A binder for the putative pre-16S rRNA nuclease of Peptoniphilus faced a chemically mixed site, where aliphatic and aromatic side chains lay among charges of both signs. Covering nonpolar surface is generally favourable, but taking water from a charged group is costly unless a partner replaces it. All structures and outcomes described here were computed, and none was measured at the bench.

Target sequence: MNRVLGLDVGEKWIGVAISDETFTIATPLETIERTSNKEAYDKIHDLIEKYDVKKIVVGLPKNMNNTLGPTCQMVQKFSEKLKNKFRLELVYVDERMTTLMAKDVLMEASVRRENRKKYVDKIAAAFILKTYMDSSDGGNDGKNSIL

Starting minibinder, 63 residues: MEYKELSEEDKIMFRIHIGQMKIMIRRGMATEKSYEAFVKMKDPVPYAPLFKKELKKVLKEMQ

Structure prediction before any mutation:
């Protein structure tokens, strides 16, 4: 089974998470600095090839009133170009809670406050990916109960 | 392998993975069975053997 990337696309940083081969667990993988869009696409391309990825799951940070603000428009622009460039399937997930959960993980892990920004995005990407996993098969009995 | 043998970056990532597991289980987003699958995958991270070793201990502490 192809592995799936989860992405938390920010203006400066892209958090990356990866699924396991059974599509059960999302693991924080990498944080990519957006020094340029070309470098960001190249790094994501390397991960796509390494893990034989055919699908990406991207967090969509809607406003509290469910409208699409400038941040959402930026995320969609980046992600649609990525999809077309590498011929991927693209899915959006509502991420309004994933950053809060990522902060909870950093507190649980006792990561010093000054270091948290380095890790928060890849953790959020893992929750984004896990949200998709749960919504596509909330009881995934065939994958989790085989033998 | 022991925690103290990990690089500083890998120590942090190990603690993050343990924290993520605890949060996901507390929020009903994962179960012990979910993390049994994790320890079997070919994980690219250096601390995967240590995570496997600690998994049952951590899950018992959460009961």
């Amino acid at each position: 089974m192809n592995r799936v990337l989860g992405l938390d696309v920010g203006e400066k940083w892209i958090g990356v998470a990866i699924s396991d081969e059974t599509f059960t667990i999302a693991t924080p993988l990498e944080t990519i600095e957006r020094t340029s869009n070309k470098e960001a696409y190249d790094k994501i391309h390397d991960l796509i090839e390494k893990y034989d990825v055919k699908k990406i799951v991207v967090g969509l940070p809607k406003n509290m009133n469910n409208t699409l603000g400038p941040t959402c428009q930026m995320v969609q622009k980046f992600s649609e170009k990525l999809k077309n460039k590498f011929r991927l399937e693209l899915v959006y997930v509502d991420e309004r809670m994933t950053t809060l959960m990522a902060k909870d993980v950093l507190m649980e892990a006792s990561v010093r406050r000054e270091n948290r920004k380095k890790y928060v995005d890849k953790i959020a990407a893992a929750f984004i990916l896990k949200t998709y996993m749960d919504s596509s098969d909330g009881g995934n009995d065939g994958k989790n109960s085989i033998l | 392998m022991e925690y103290k043998e990990l690089s500083e970056e890998d120590k942090i990532m190990f603690r993050i993975h343990i924290g993520q597991m605890k949060i996901m289980i507390r929020r009903g987003m994962a179960t012990e069975k979910s993390y049994e699958a994790f320890v079997k995958m070919k994980d690219p991270v250096p601390y995967a053997p240590l995570f496997k070793k600690e998994l049952k201990k951590v899950l018992k502490e959460m009961q």

The binder's first helix lay against target residues including Val105, Tyr119, Ile123 and Phe127, while its second met the target loop carrying Thr24 and Ile25. A script chose the swaps, and each variant was made from and compared with the working design, the best sequence up to that point.

Combining M13D, R15L, I16Y and Q20M in the first helix gave a far poorer predicted binder. Binder Ile16 had nestled among target Leu106, Val111, Tyr119 and Ile123, while binder Arg15 and Gln20 had hydrogen-bonded to the target backbone. The variant could not be placed reliably, so the fate of these contacts was unknown.

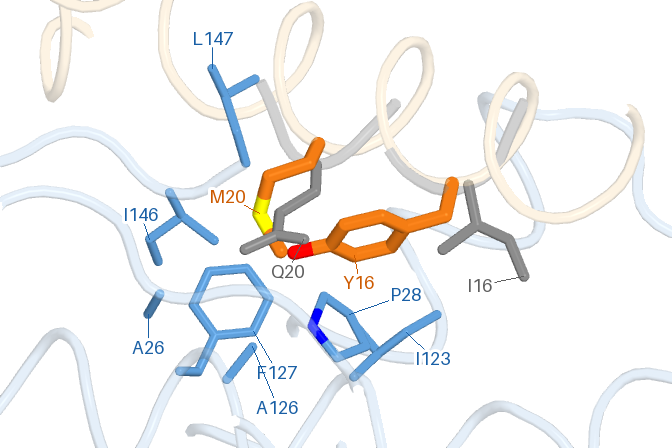
I16Y and Q20M near target Pro28, Ile123 and Phe127, with old side chains gray, new ones orange and target residues blue. Each close-up shows one of several predicted models, with close polar atoms joined by dashes; the text counts only contacts that most of the models share.

With M13Y in the first helix and M41Y in the second, computed binding was essentially unchanged. Binder Tyr13 kept the methionine's contact with target Tyr119 and hydrogen-bonded to target Lys122, but binder Tyr41 found no steady partner and some packing was lost elsewhere. Gains and losses may have cancelled, and neither swap was kept.

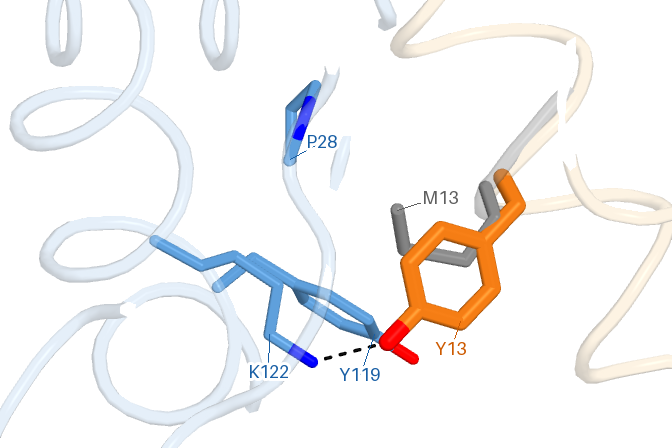
M13Y beside target Tyr119 and Lys122.

The second-helix pair F38Y and M41E raised predicted affinity. Binder Tyr38 retained contact with target Ile25 and added target Asp20. Where methionine had only grazed the surface, binder Glu41 lay against target Asp20 and Glu21 and hydrogen-bonded to the latter's backbone. The closer fit apparently outweighed repulsion between the acids, and this variant became the working design.

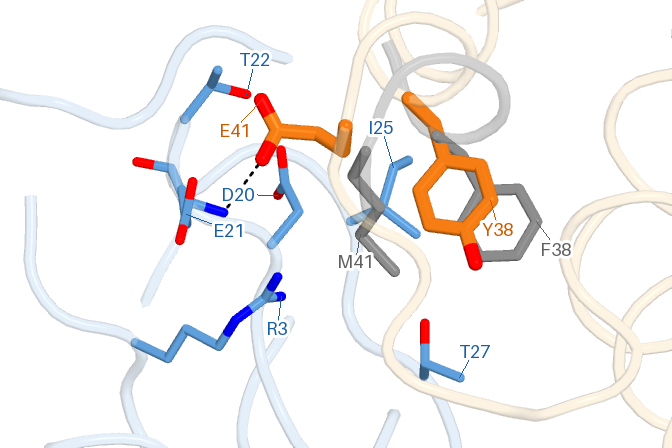
F38Y and M41E with target Arg3, Asp20, Glu21 and Ile25.

Next came H17N in the first helix, A37I and Y38L in the second, and P44E in a loop, and the modelled interaction grew stronger. Binder Ile37 reached target Asp20, Thr24 and Ile25, where alanine had made no lasting contact, while binder Leu38 stayed on target Ile25. Binder Asn17 and Glu44 made little or no contact. The binder shifted, bringing its Lys42 against target Thr27, and its Glu41 now sat clear of target Glu21, salt-bridged to target Arg3. Better coverage of the target loop was a plausible cause, though no swap was isolated. All four were carried forward.

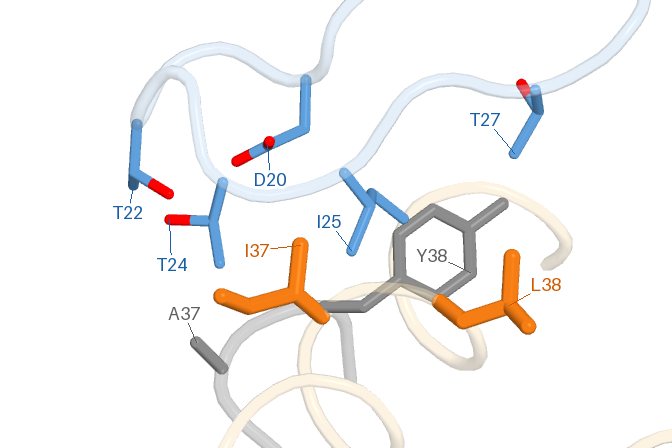
A37I and Y38L with target Asp20, Thr24 and Ile25.

Q20M, I23V, I37V and L38K, spread over both helices, sent computed binding sharply down. Binder Met20 could not reproduce the glutamine's hydrogen bond to the backbone of target Ala26. In a shifted pose, binder Val37 touched only target Thr24, binder Lys38 left target Ile25, and binder Glu41 lost its salt bridge. Putting a charge where leucine had covered a nonpolar side chain may have loosened the second helix's hold.

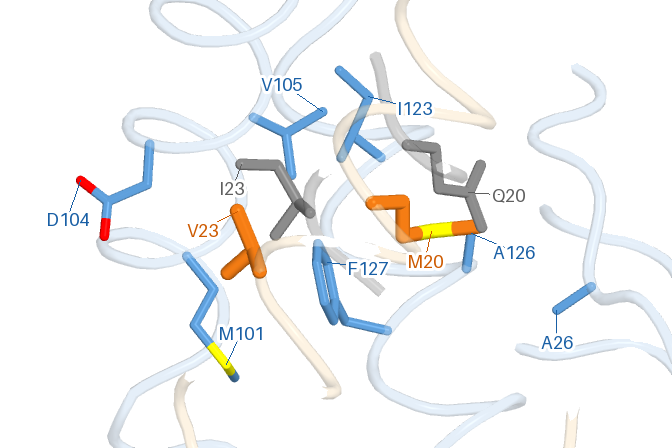
Q20M and I23V near target Ala26, Val105 and Phe127.

The first-helix swaps I16Y and K22R made predicted affinity much lower. The binder docked differently, its Tyr16 lying against target Ala26, Pro28, Ala126 and Phe127, and its Arg22 lacking the lysine's salt bridge to target Glu108. The aromatic ring was probably too large for the space isoleucine had filled.

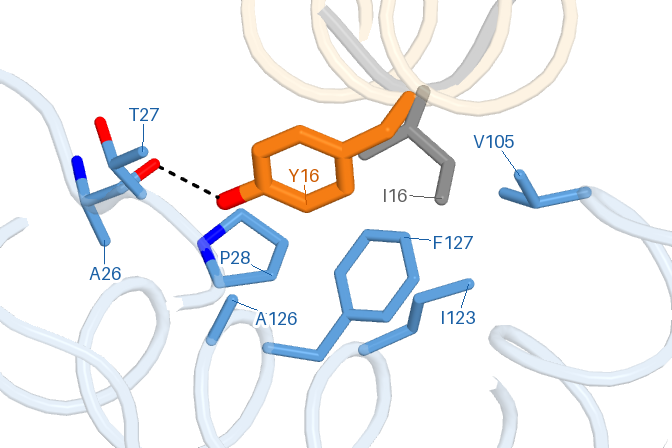
I16Y near target Ala26, Pro28 and Phe127, with the old binder laid onto the new pose.

A variant with R27I in the first helix and L38Y in the second was a poorer predicted binder. Binder Ile27 still touched target Met101, and binder Tyr38 met target Thr27 as well as Ile25. These contacts did not explain the decline.

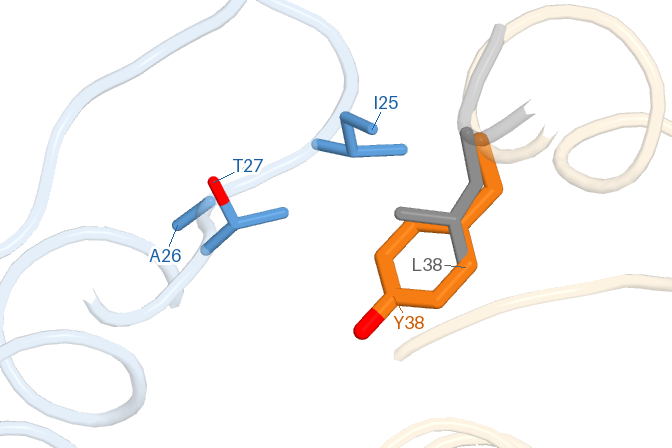
L38Y beside target Ile25 and Thr27.

When K22A and R27H in the first helix joined M29Y in the following loop and I37L in the second helix, the modelled interaction weakened greatly. Binder Ala22 had no charge to offer target Glu108, and binder His27 scarcely reached target Met101. Binder Met29 had rested on target Phe127 and Lys130, whereas tyrosine merely brushed the target's tail. Binder Leu37 also lost target Asp20, so the damage may have been cumulative.

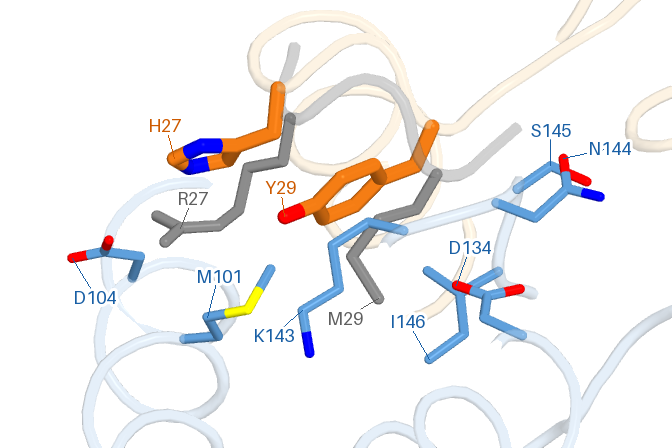
M29Y and R27H with target Met101, Lys143, Asn144 and Ser145.

R15V, I16V and M24E in the first helix, with E41Y in the second, lowered computed binding steeply. No dependable pose emerged. Possible causes included removing the binder's partner for target Arg3 and placing an acid where binder Met24 had covered target Phe127.

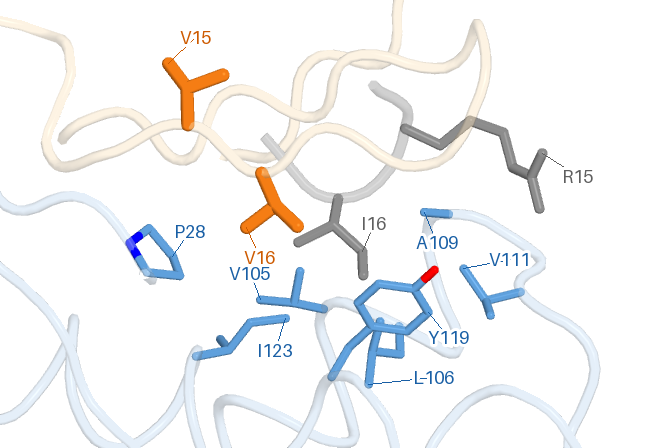
R15V and I16V near target Leu106, Ala109 and Tyr119.

For E9N, Q20N, I37V and E41L, again spanning both helices, predicted affinity was far lower. Binder Asn9 kept a hydrogen bond to target Tyr119 but lost the salt bridge to target Lys118, and binder Leu41 could not pair with target Arg3. Binder Asn20, a methylene shorter than glutamine, no longer hydrogen-bonded to target Ala26. Since binder Val37 preserved the isoleucine's contacts, the polar losses seemed the likelier cause.

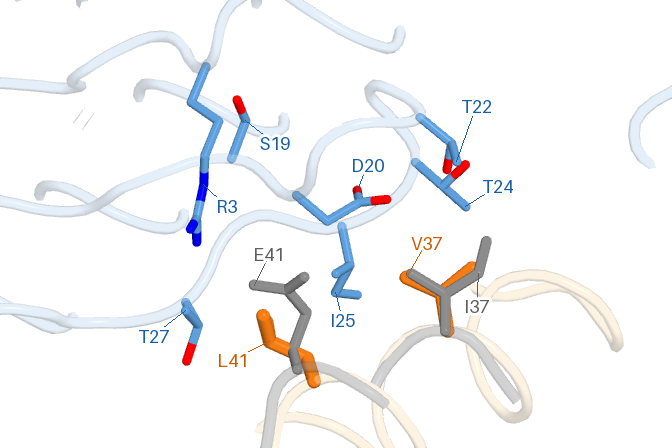
I37V and E41L with target Arg3, Asp20, Ile25 and Thr27.

Pairing I37V with E41P in the second helix weakened the modelled interaction. Valine again held the target loop, but proline gave up the glutamate's contacts with target Arg3, Asp20 and Ile25. Lacking a backbone amide hydrogen, it may also have disturbed the helix, consistent with binder Lys42 leaving target Thr27.

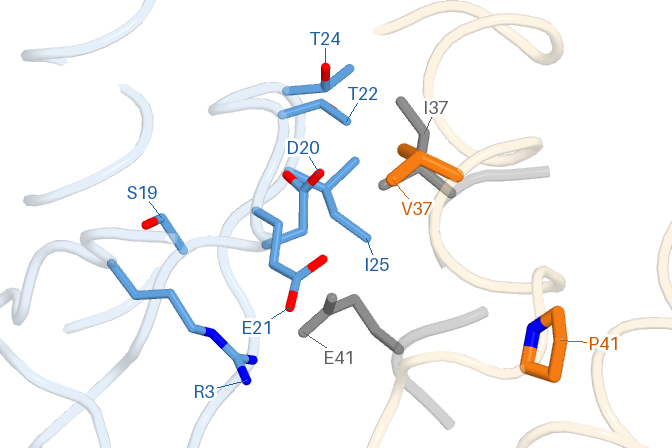
I37V and E41P near target Arg3, Asp20 and Thr24.

Q20M and I23V in the first helix, K33L in the second and V45T in a loop left predicted affinity about level. Binder Met20 lost the hydrogen bond to target Ala26 but lay among target Pro28, Val105, Ile123 and Phe127. Binder Val23 gained target Phe127, and binder Leu33 gained target Thr24. Added nonpolar contact may have offset the missing bond, which suggested that Q20M and I23V alone had not caused the earlier steep loss. The working design was retained.

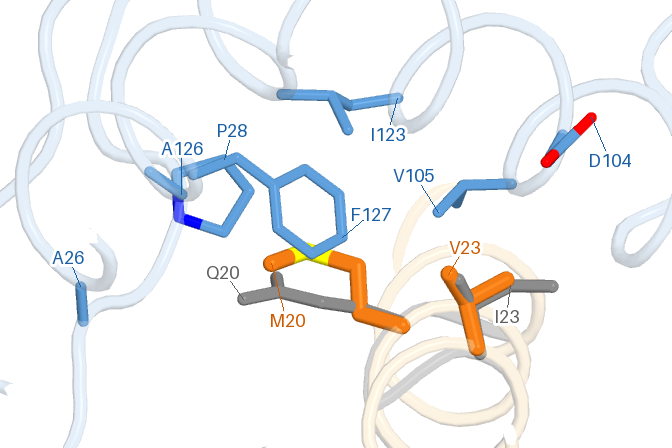
Q20M and I23V among target Pro28, Val105, Ile123 and Phe127.

I16Y together with the loop swap M29D produced a much poorer predicted binder. The pose shifted, and binder Tyr16 again left the isoleucine's site for the region around target Pro28 and Phe127. Binder Asp29 exchanged the methionine's packing for a presumably repulsive position near target Asp134. New contacts from binder Glu8 did not compensate.

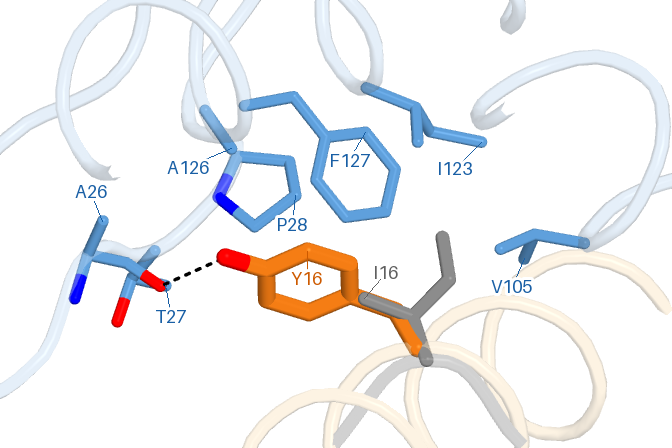
I16Y with target Pro28, Ala126 and Phe127, the old binder superimposed on the new pose.

With I12F and I16Y, a turn apart on the first helix, computed binding fell a long way. Both isoleucines had leaned on target Tyr119. Two aromatic rings may have crowded that surface, but no trustworthy pose was available to confirm it.

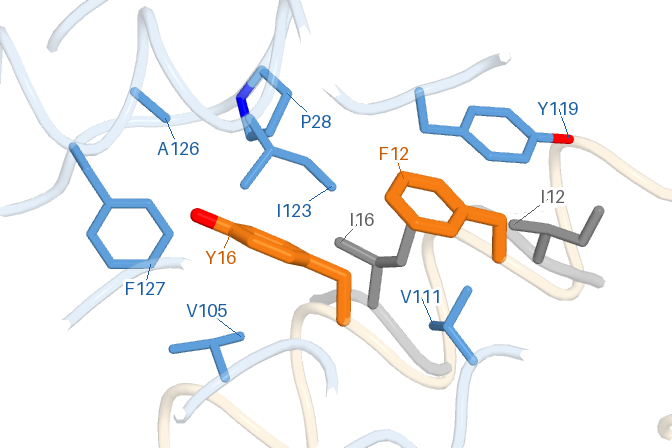
I12F and I16Y near target Val111, Tyr119 and Ile123.

Combining I12F with E41H made the modelled interaction much weaker. Binder Phe12 still met target Tyr119, although neighbouring binder Ile16 lost target Val111. Binder His41 touched target Asp20 and Glu21 without bridging to target Arg3. Either disturbed packing or the missing charge could have been responsible.

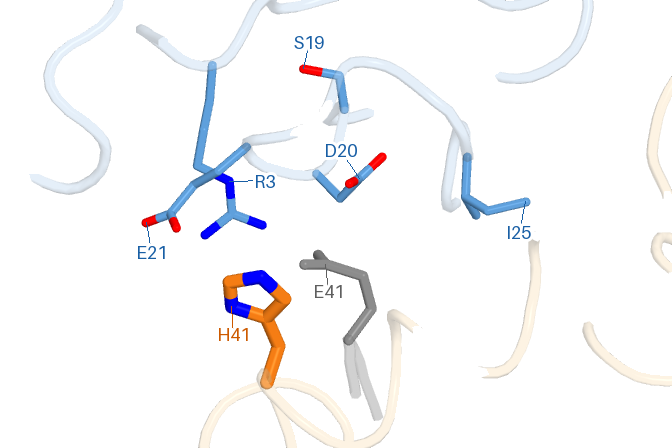
E41H beside target Arg3, Asp20 and Glu21.

R15W, K22R and I23Y in the first helix, plus E41M in the second, brought a large drop in predicted affinity. The binder adopted another pose, with its Trp15 on target Val105, Glu108 and Ala109 and its Tyr23 on target Met101. Neither binder Arg22 nor Met41 held a partner, so the aromatic contacts apparently failed to make up for the lost salt bridges.

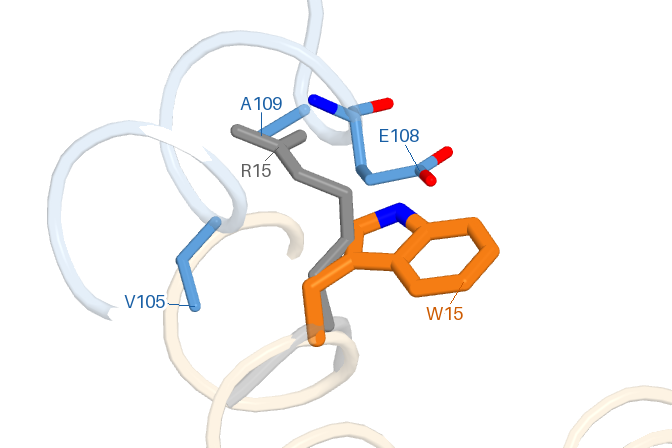
R15W with target Val105, Glu108 and Ala109, the old binder laid onto the new pose.

The variant carrying I16M, K22N and R27E in the first helix and E41W in the second was a far poorer predicted binder. Its placement was too uncertain to yield contacts. The swaps removed the charges that had paired with target Glu108 and Arg3, and may have introduced repulsion near target Asp104.

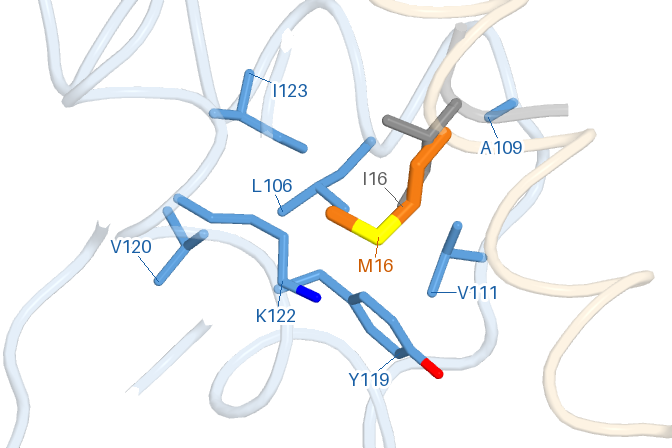
I16M among target Leu106, Val111, Tyr119 and Ile123, with the variant laid onto the earlier design's pose.

The best design overall was therefore the fourth variant, which differed from the start by H17N, A37I, F38L, M41E and P44E. Its predicted affinity was far higher than that of the starting design, and its interface was modelled with confidence.

Final sequence: MEYKELSEEDKIMFRINIGQMKIMIRRGMATEKSYEILVKEKDEVPYAPLFKKELKKVLKEMQ

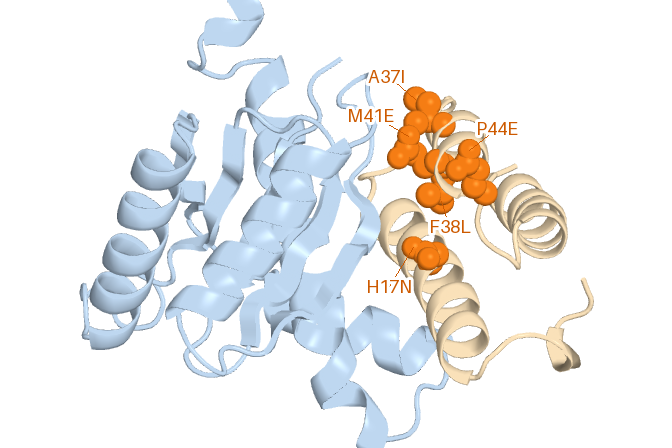
The whole final complex, with the target pale blue, the binder pale orange and side chains that differ from the start as orange spheres.

The predictions favoured a nonpolar face on the binder's first helix and adjoining loop, with Ile12 and Ile16 against target Tyr119 and Met24 and Met29 against target Phe127. Complementary charges bordered it, binder Glu9 pairing with target Lys118 and binder Lys22 and Arg26 with target Glu108. Binder Arg15 and Gln20 hydrogen-bonded to the target backbone, although methionine was tolerated at position 20 in one combination. On the second helix, the preferred arrangement was branched aliphatic side chains at 37 and 38 over target Ile25, with glutamate at 41 facing target Arg3. The changes to avoid in the binder were tyrosine at 16, replacement of Met29, and loss of Lys22 or Glu41. Each accompanied lower computed binding whenever it was tried, though always alongside other swaps.